The target is a SprT-like domain-containing protein from Bacteroidota, possibly a single domain of it.

Target sequence: MMIEFENIRSVKFQDLICDVMEFGRKKLFPRHKHVYINIIAMRNKGVYGDCMYEDDRDFTIRFDTTLSQKEIVTTLLHELVHVKQYLYKEEMDYDLPYEKRPHEIEALVKEKQLTEAYYGQT

The site centres on the edge of the target's N-terminal strand, with a helix on one side and further strands and loops on the other. The binder is an 85-residue minibinder.

Starting sequence: MKYKEFRRKLKKELKKLVEEKEVTVLLQLIEDEEGIGVRIKTFLDGSDAGSVYLDKHYAKSMSADDVVDEIMDFLEEEVEKLKQQ

This is the structural model for those sequences.
Amino acid sequence: MMIEFENIRSVKFQDLICDVMEFGRKKLFPRHKHVYINIIAMRNKGVYGDCMYEDDRDFTIRFDTTLSQKEIVTTLLHELVHVKQYLYKEEMDYDLPYEKRPHEIEALVKEKQLTEAYYGQT
Amino acid sequence: MKYKEFRRKLKKELKKLVEEKEVTVLLQLIEDEEGIGVRIKTFLDGSDAGSVYLDKHYAKSMSADDVVDEIMDFLEEEVEKLKQQ
């Protein structure tokens, strides 16, 4: 996995994000190492974050700059569930509407499990 | 050396390393008022393989190709050391 940062200047914060992202990758898609993610801190009105598929295995994850550290960790893990969903979707066609409900429900459930596991491992 | 050219060339070579060596690469850009530093971490199957840090002053007299080649030579050597453990 390759991660780049935009609008994130703190080395300690970048290190935290890298640790969270590798933790999430190992839990969600341990066999997919060829994933390229650009992480952007920016003001997002109405949402904590989002995940945009760019092409191939390239993704952009954005998170709101007003979030607490725990909220950022939870948001990153939530968006990684969407990365997993995209990676597996390339191998399987979904006949369902892209409607947020089923994939968003999975992301909400898994973000809670992953966040608890992340903070419980020390 | 131009940062945009350096970044593009470095990304291209790092993607090859990820694909050919099956490693995870974390590319961190450390931007400050003095310039841009690059910090790279490599992982092999969850084990940290090594880190490279370059600041703007190290690469000042070098072409983007030369700096990228030095980074990749170092990272490839570190990955090979880890695979032999």

The binder's first strand pairs with the target's through backbone hydrogen bonds, from binder V25 and L27 to target M1 and I3. Its first helix lies across target M2, E4, H34 and Y36, while its second strand faces target D15. All structures and effects described here come from computation, and none has been measured in an experiment. Every change is made in the binder.

The first mutant carries Q28D, at a first-strand glutamine that rests against target Q14. Predicted affinity is far higher, and this becomes the best design so far. The aspartate hydrogen-bonds to target Q14 and forms a salt bridge with target R9, while binder L27 gains a backbone hydrogen bond to target F5. The new charge pair probably anchors this end of the strand and helps the pairing extend.

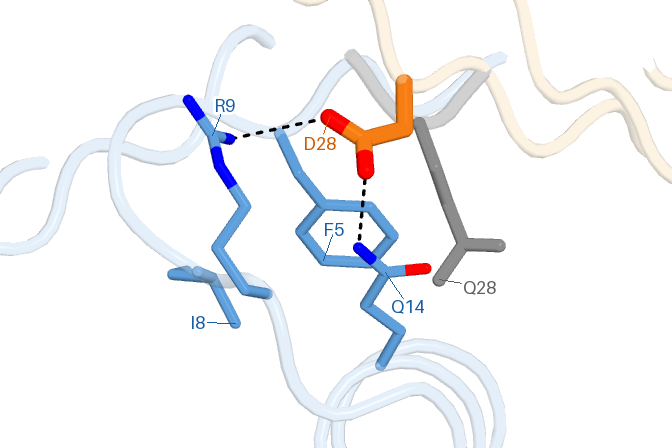
Q28D near target R9 and Q14, with the old binder laid onto the new pose, the old side chain gray, the new one orange and target residues blue. These views use one predicted model apiece and draw its polar contacts as dashes; the text counts only contacts that most of the models share.

Next comes R7K+E22S+L27V. In the binder, helix residue R7 forms a salt bridge with target E4, loop residue E22 hydrogen-bonds to target H34, and L27 lies against target M2 and E4. The mutant ranks far worse. Lysine finds no lasting partner, serine only grazes the target, and valine loses both target E4 and the backbone bond to F5. Each shorter side chain may lack the necessary reach, but their effects cannot be separated.

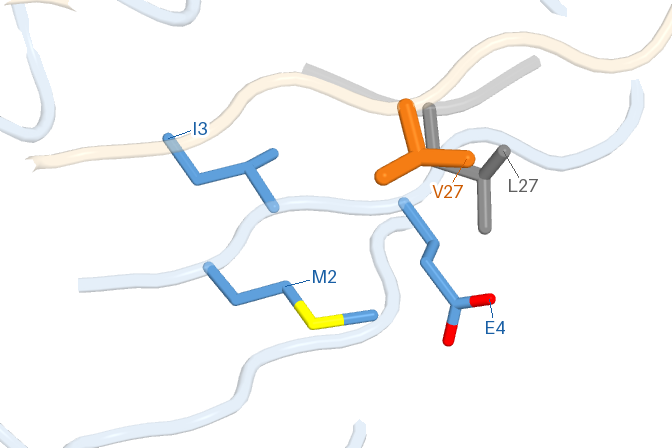
L27V beside target M2, I3 and E4.

K11M replaces a first-helix lysine that leans on target M2 and E4 and pairs with the charge of E4. The modelled interaction gets weaker. Methionine keeps only the contact with M2, which suggests that the lysine's charged tip contributes along with its hydrocarbon stem.

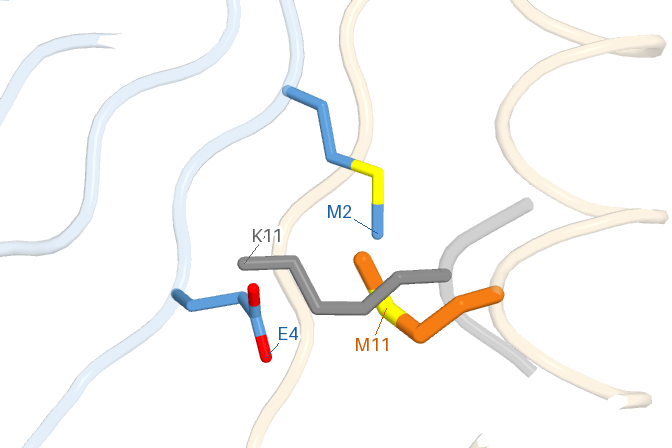
K11M with target M2 and E4.

One helical turn away, R7M tests the arginine that also pairs with target E4. This change is expected to hurt. Methionine makes no consistent contact with the target, so E4 appears to favor positive partners at both binder positions 7 and 11.

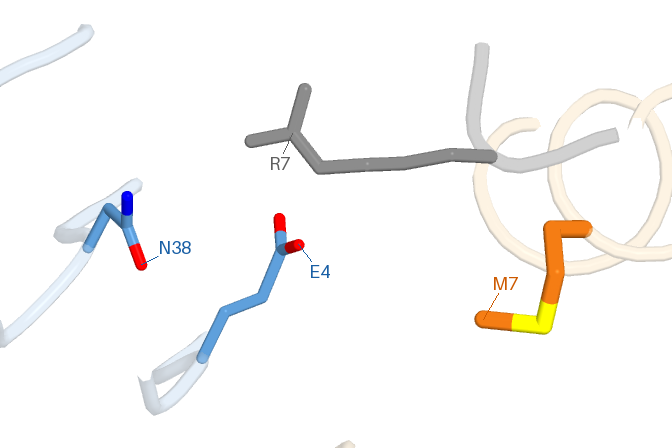
R7M near target E4 and N38.

K15R+D28Q+K41E alters binder residues that form salt bridges with target D58, R9 and D15, respectively. It is far inferior by the score, and the complex cannot be modelled reliably. Undoing Q28D is a plausible cause, as is placing an acid near target D15, though there are no trustworthy contacts to check.

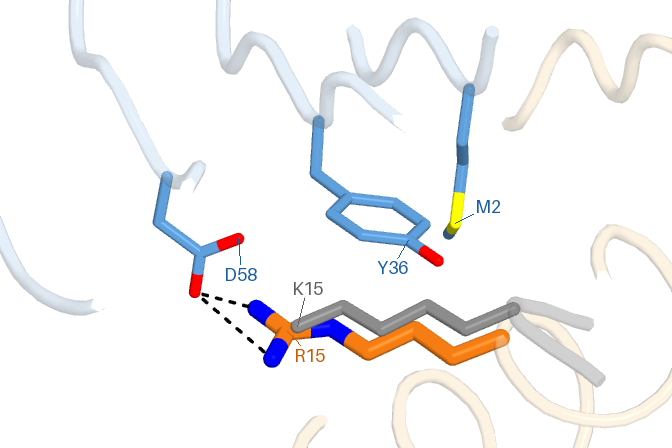
K15R with target M2, Y36 and D58.

In K15R+R39W, the helix lysine being replaced touches target Y36 as well as D58, and the second-strand arginine touches target V11. The pair ranks better, and both changes join D28 in the best design so far. Binder R15 keeps the lysine's partners, W39 only brushes target V11 and Q14, and binder L26 trades contact with target Q14 for I3. Closer seating of the strand may help, but neither change can be credited alone.

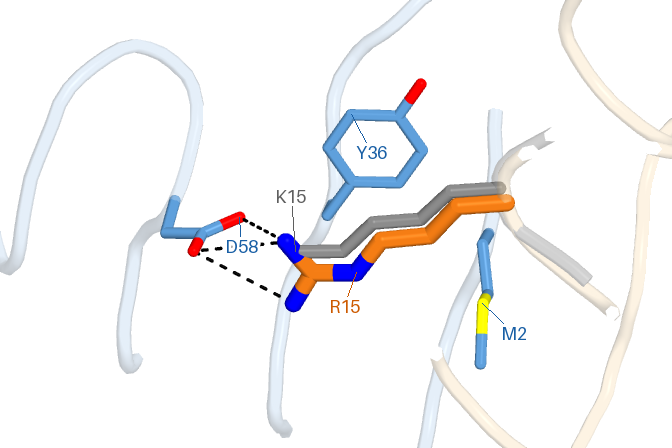
K15R beside target Y36 and D58.

L26Q+I30W+F43L changes the binder's sheet, where L26 nestles against target I3, F5 and C18, I30 meets target R9, and F43 just reaches target C18. Predicted affinity is lower. Glutamine keeps C18 and hydrogen-bonds to target D15, but gives up I3 and F5. Tryptophan still meets R9, and the new leucine has no stable contact. A likely cost is putting a polar amide on a hydrophobic patch.

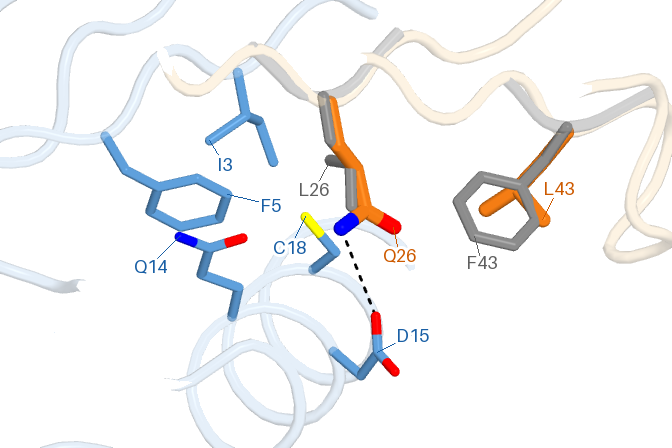
L26Q and F43L with target I3, F5, D15 and C18.

Of the binder residues changed in K4P+K41E+S63T, only K41 steadily engages the target, through its salt bridge to D15. The mutant ranks worse. Glutamate now puts a negative charge beside that aspartate, and repulsion is a reasonable explanation. Proline may also disturb the first helix, where binder V18 and E19 lose their packing against target Y36.

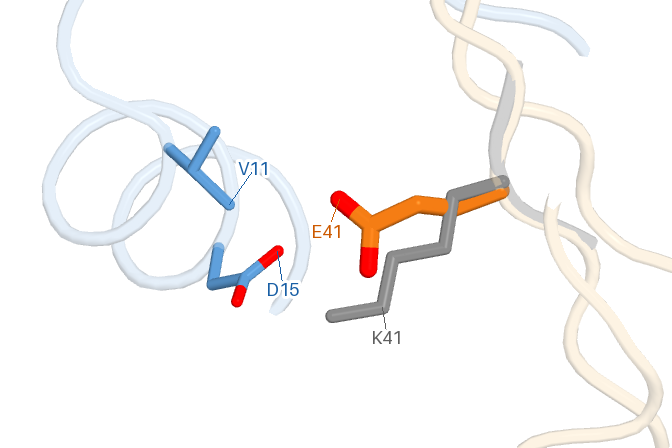
K41E near target V11 and D15.

V23Y+I30Y+W39R involves binder V23, which skims target M1, I30, which rests on target R9, and W39, loosely placed by target V11 and Q14. The modelled interaction gets stronger, and all three changes are carried forward. The tyrosines keep much the same contacts as their predecessors. The restored arginine hydrogen-bonds to the backbone of target R9, despite their like charges. Elsewhere, binder V18 settles against target H34 and F43 against target C18. These additions may together account for the gain.

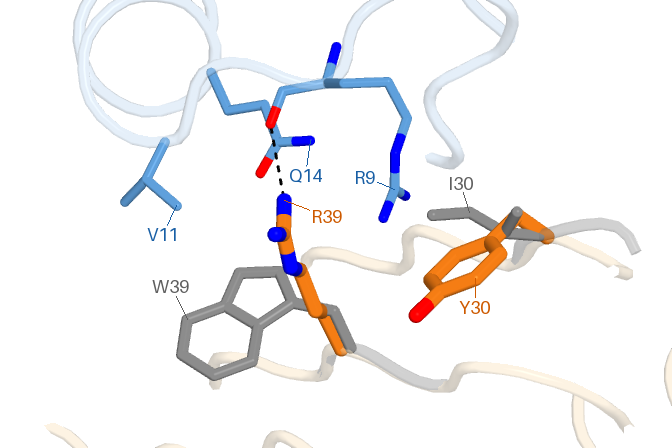
W39R and I30Y with target R9, V11 and Q14.

L27R+L29I replaces two first-strand leucines, the first lying on target M2 and E4 and the second scarcely reaching E4. This pair is expected to hurt badly. Arginine keeps the backbone pairing and adds a salt bridge to E4, but leaves M2, while isoleucine makes only slight contact with target F5. Binder L26 also loses target I3. The extra charge pair apparently cannot repay the lost hydrophobic packing.

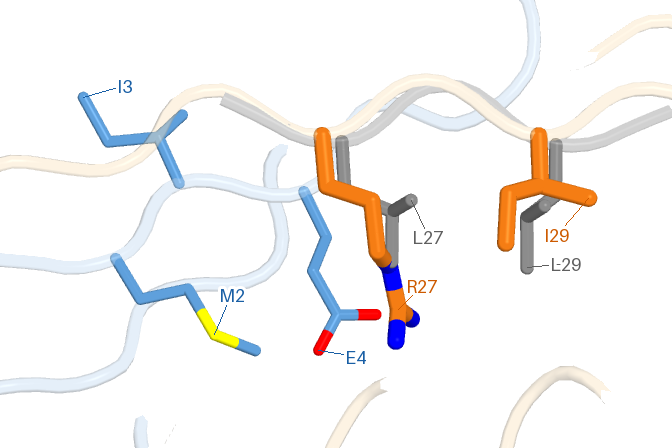
L27R and L29I beside target M2, I3 and E4.

Now consider V25F+R39K+D45E. Binder V25 pairs with the target strand and touches its M2, R39 bonds to the backbone of target R9, and loop residue D45 forms salt bridges with target R25 and K26. The mutant ranks far worse, and no dependable arrangement of the two proteins emerges. A phenyl ring might crowd the paired strands, but the cause remains unresolved.

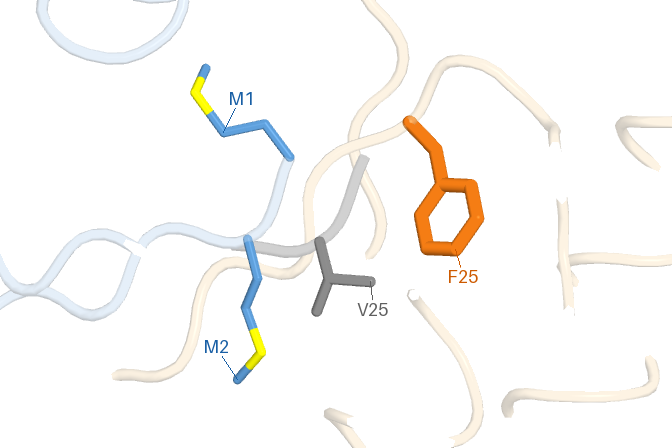
V25F near target M1 and M2, with the mutant laid onto the earlier design's pose.

Y30K exchanges the first-strand tyrosine resting on target R9 for lysine. Predicted affinity is essentially unchanged, and the best design so far keeps tyrosine. Lysine still lies along R9 despite the shared positive charge, while binder D45 loses its bridge to target R25. An aromatic ring therefore seems unnecessary here.

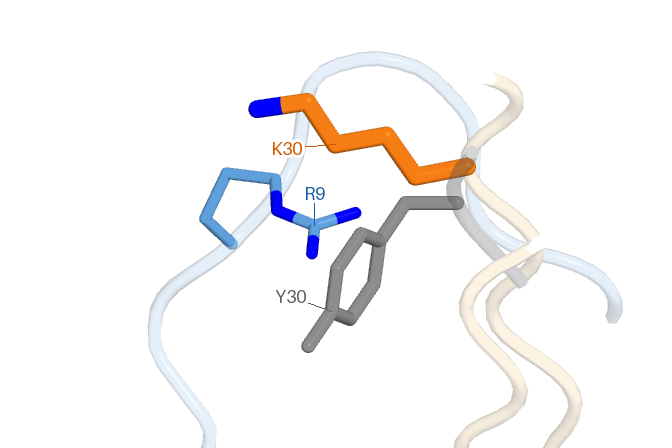
Y30K next to target R9.

V18L enlarges a first-helix valine that sits among target M1, H34 and Y36. The modelled interaction gets much weaker. Leucine retains the backbone hydrogen bond with H34, but its packing moves to target M2, and neighboring binder E19 no longer presses against Y36. The space probably suits a compact side chain, so that even one more carbon upsets the fit.

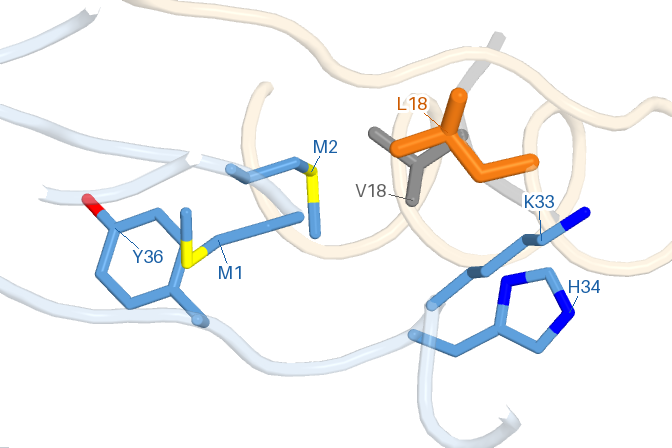
V18L among target M1, M2, H34 and Y36.

E22I changes the binder loop glutamate that hydrogen-bonds to target H34. The result is inferior by the score. Isoleucine makes only glancing contact with target K33 and H34, and binder V18 loses its packing on H34. A side chain able to hydrogen-bond to the histidine likely helps hold this corner together.

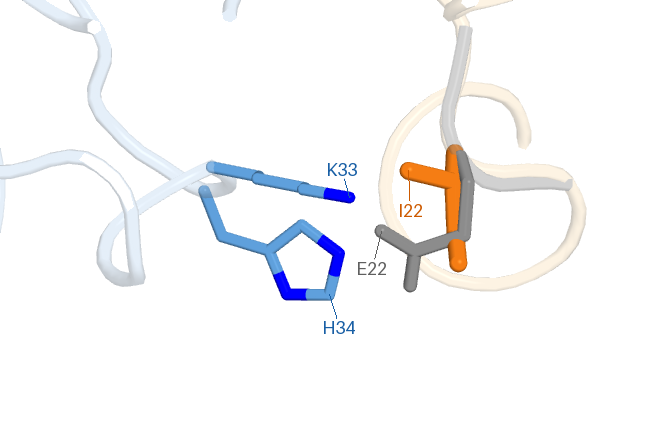
Binder E22I near target K33 and H34.

R7S+E19D acts at both ends of the first helix. Binder R7 pairs with target E4, while E19 lies against target H34 and Y36, hydrogen-bonds to Y36 and forms a salt bridge with target R57. Predicted affinity is much lower. Serine has no persistent contact, and aspartate hydrogen-bonds with H34 and Y36 but lacks the packing and the bridge to R57. Losing E4 is consistent with R7M, and the shorter acid may add to the cost.

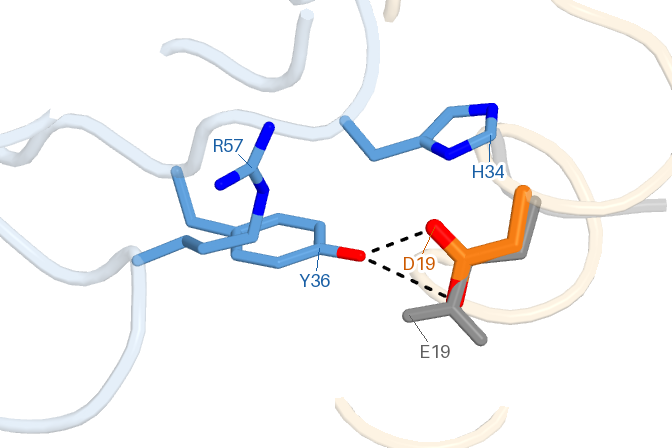
E19D with target H34, Y36 and R57.

E19H+L27Y+R39D replaces that same helix glutamate, the leucine over target M2 and E4, and the arginine bonded to the backbone of target R9. It ranks far worse. The binder's placement is too uncertain for contacts to explain the result, although disturbing several parts of the interface at once is a plausible reason.

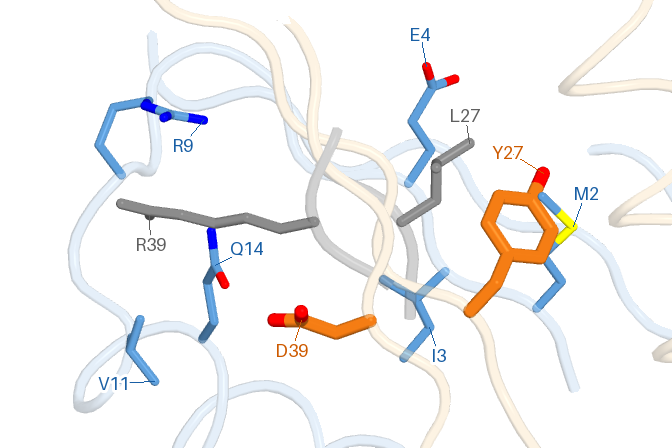
L27Y and R39D near target M2, E4, R9 and V11, with the mutant laid onto the earlier design's pose.

The best design overall is the starting sequence with K15R+V23Y+Q28D+I30Y, position 39 having returned to arginine. It ranks far better than the start, and its interface is predicted with confidence.

Final sequence: MKYKEFRRKLKKELRKLVEEKEYTVLLDLYEDEEGIGVRIKTFLDGSDAGSVYLDKHYAKSMSADDVVDEIMDFLEEEVEKLKQQ

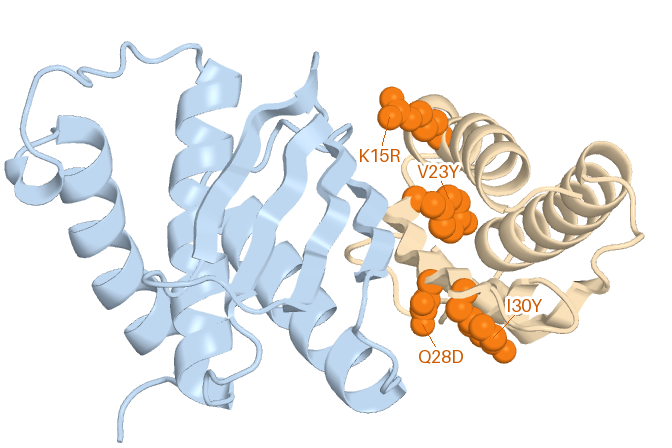
The whole final complex, with the target pale blue, the binder pale orange and the side chains that differ from the start as orange spheres.

For this target, the predictions favor a binder strand that pairs with the backbone of target M1, I3 and F5. Along it they favor aliphatic side chains at binder positions 25 to 27, with valine and leucine over target M2 and L26 against target I3, F5 and C18, although that evidence comes from combined changes. The clearest single gain is aspartate at 28, facing target R9 and Q14. Position 30 accepts either tyrosine or lysine.

On the binder helix, the predictions favor positive residues at 7 and 11 for target E4 and at 15 for target D58, a compact valine at 18, and a glutamate at 19 long enough to reach target R57. Around the edges, the preferred design keeps binder E22 for target H34, R39 for the backbone of target R9, K41 for target D15, and D45 for target R25 and K26. The predictions argue against removing the charges beside target E4, enlarging position 18 or making position 22 hydrophobic. With less certainty, they also disfavor an acid facing target D15 and giving up the strand's hydrophobic packing for an extra polar contact.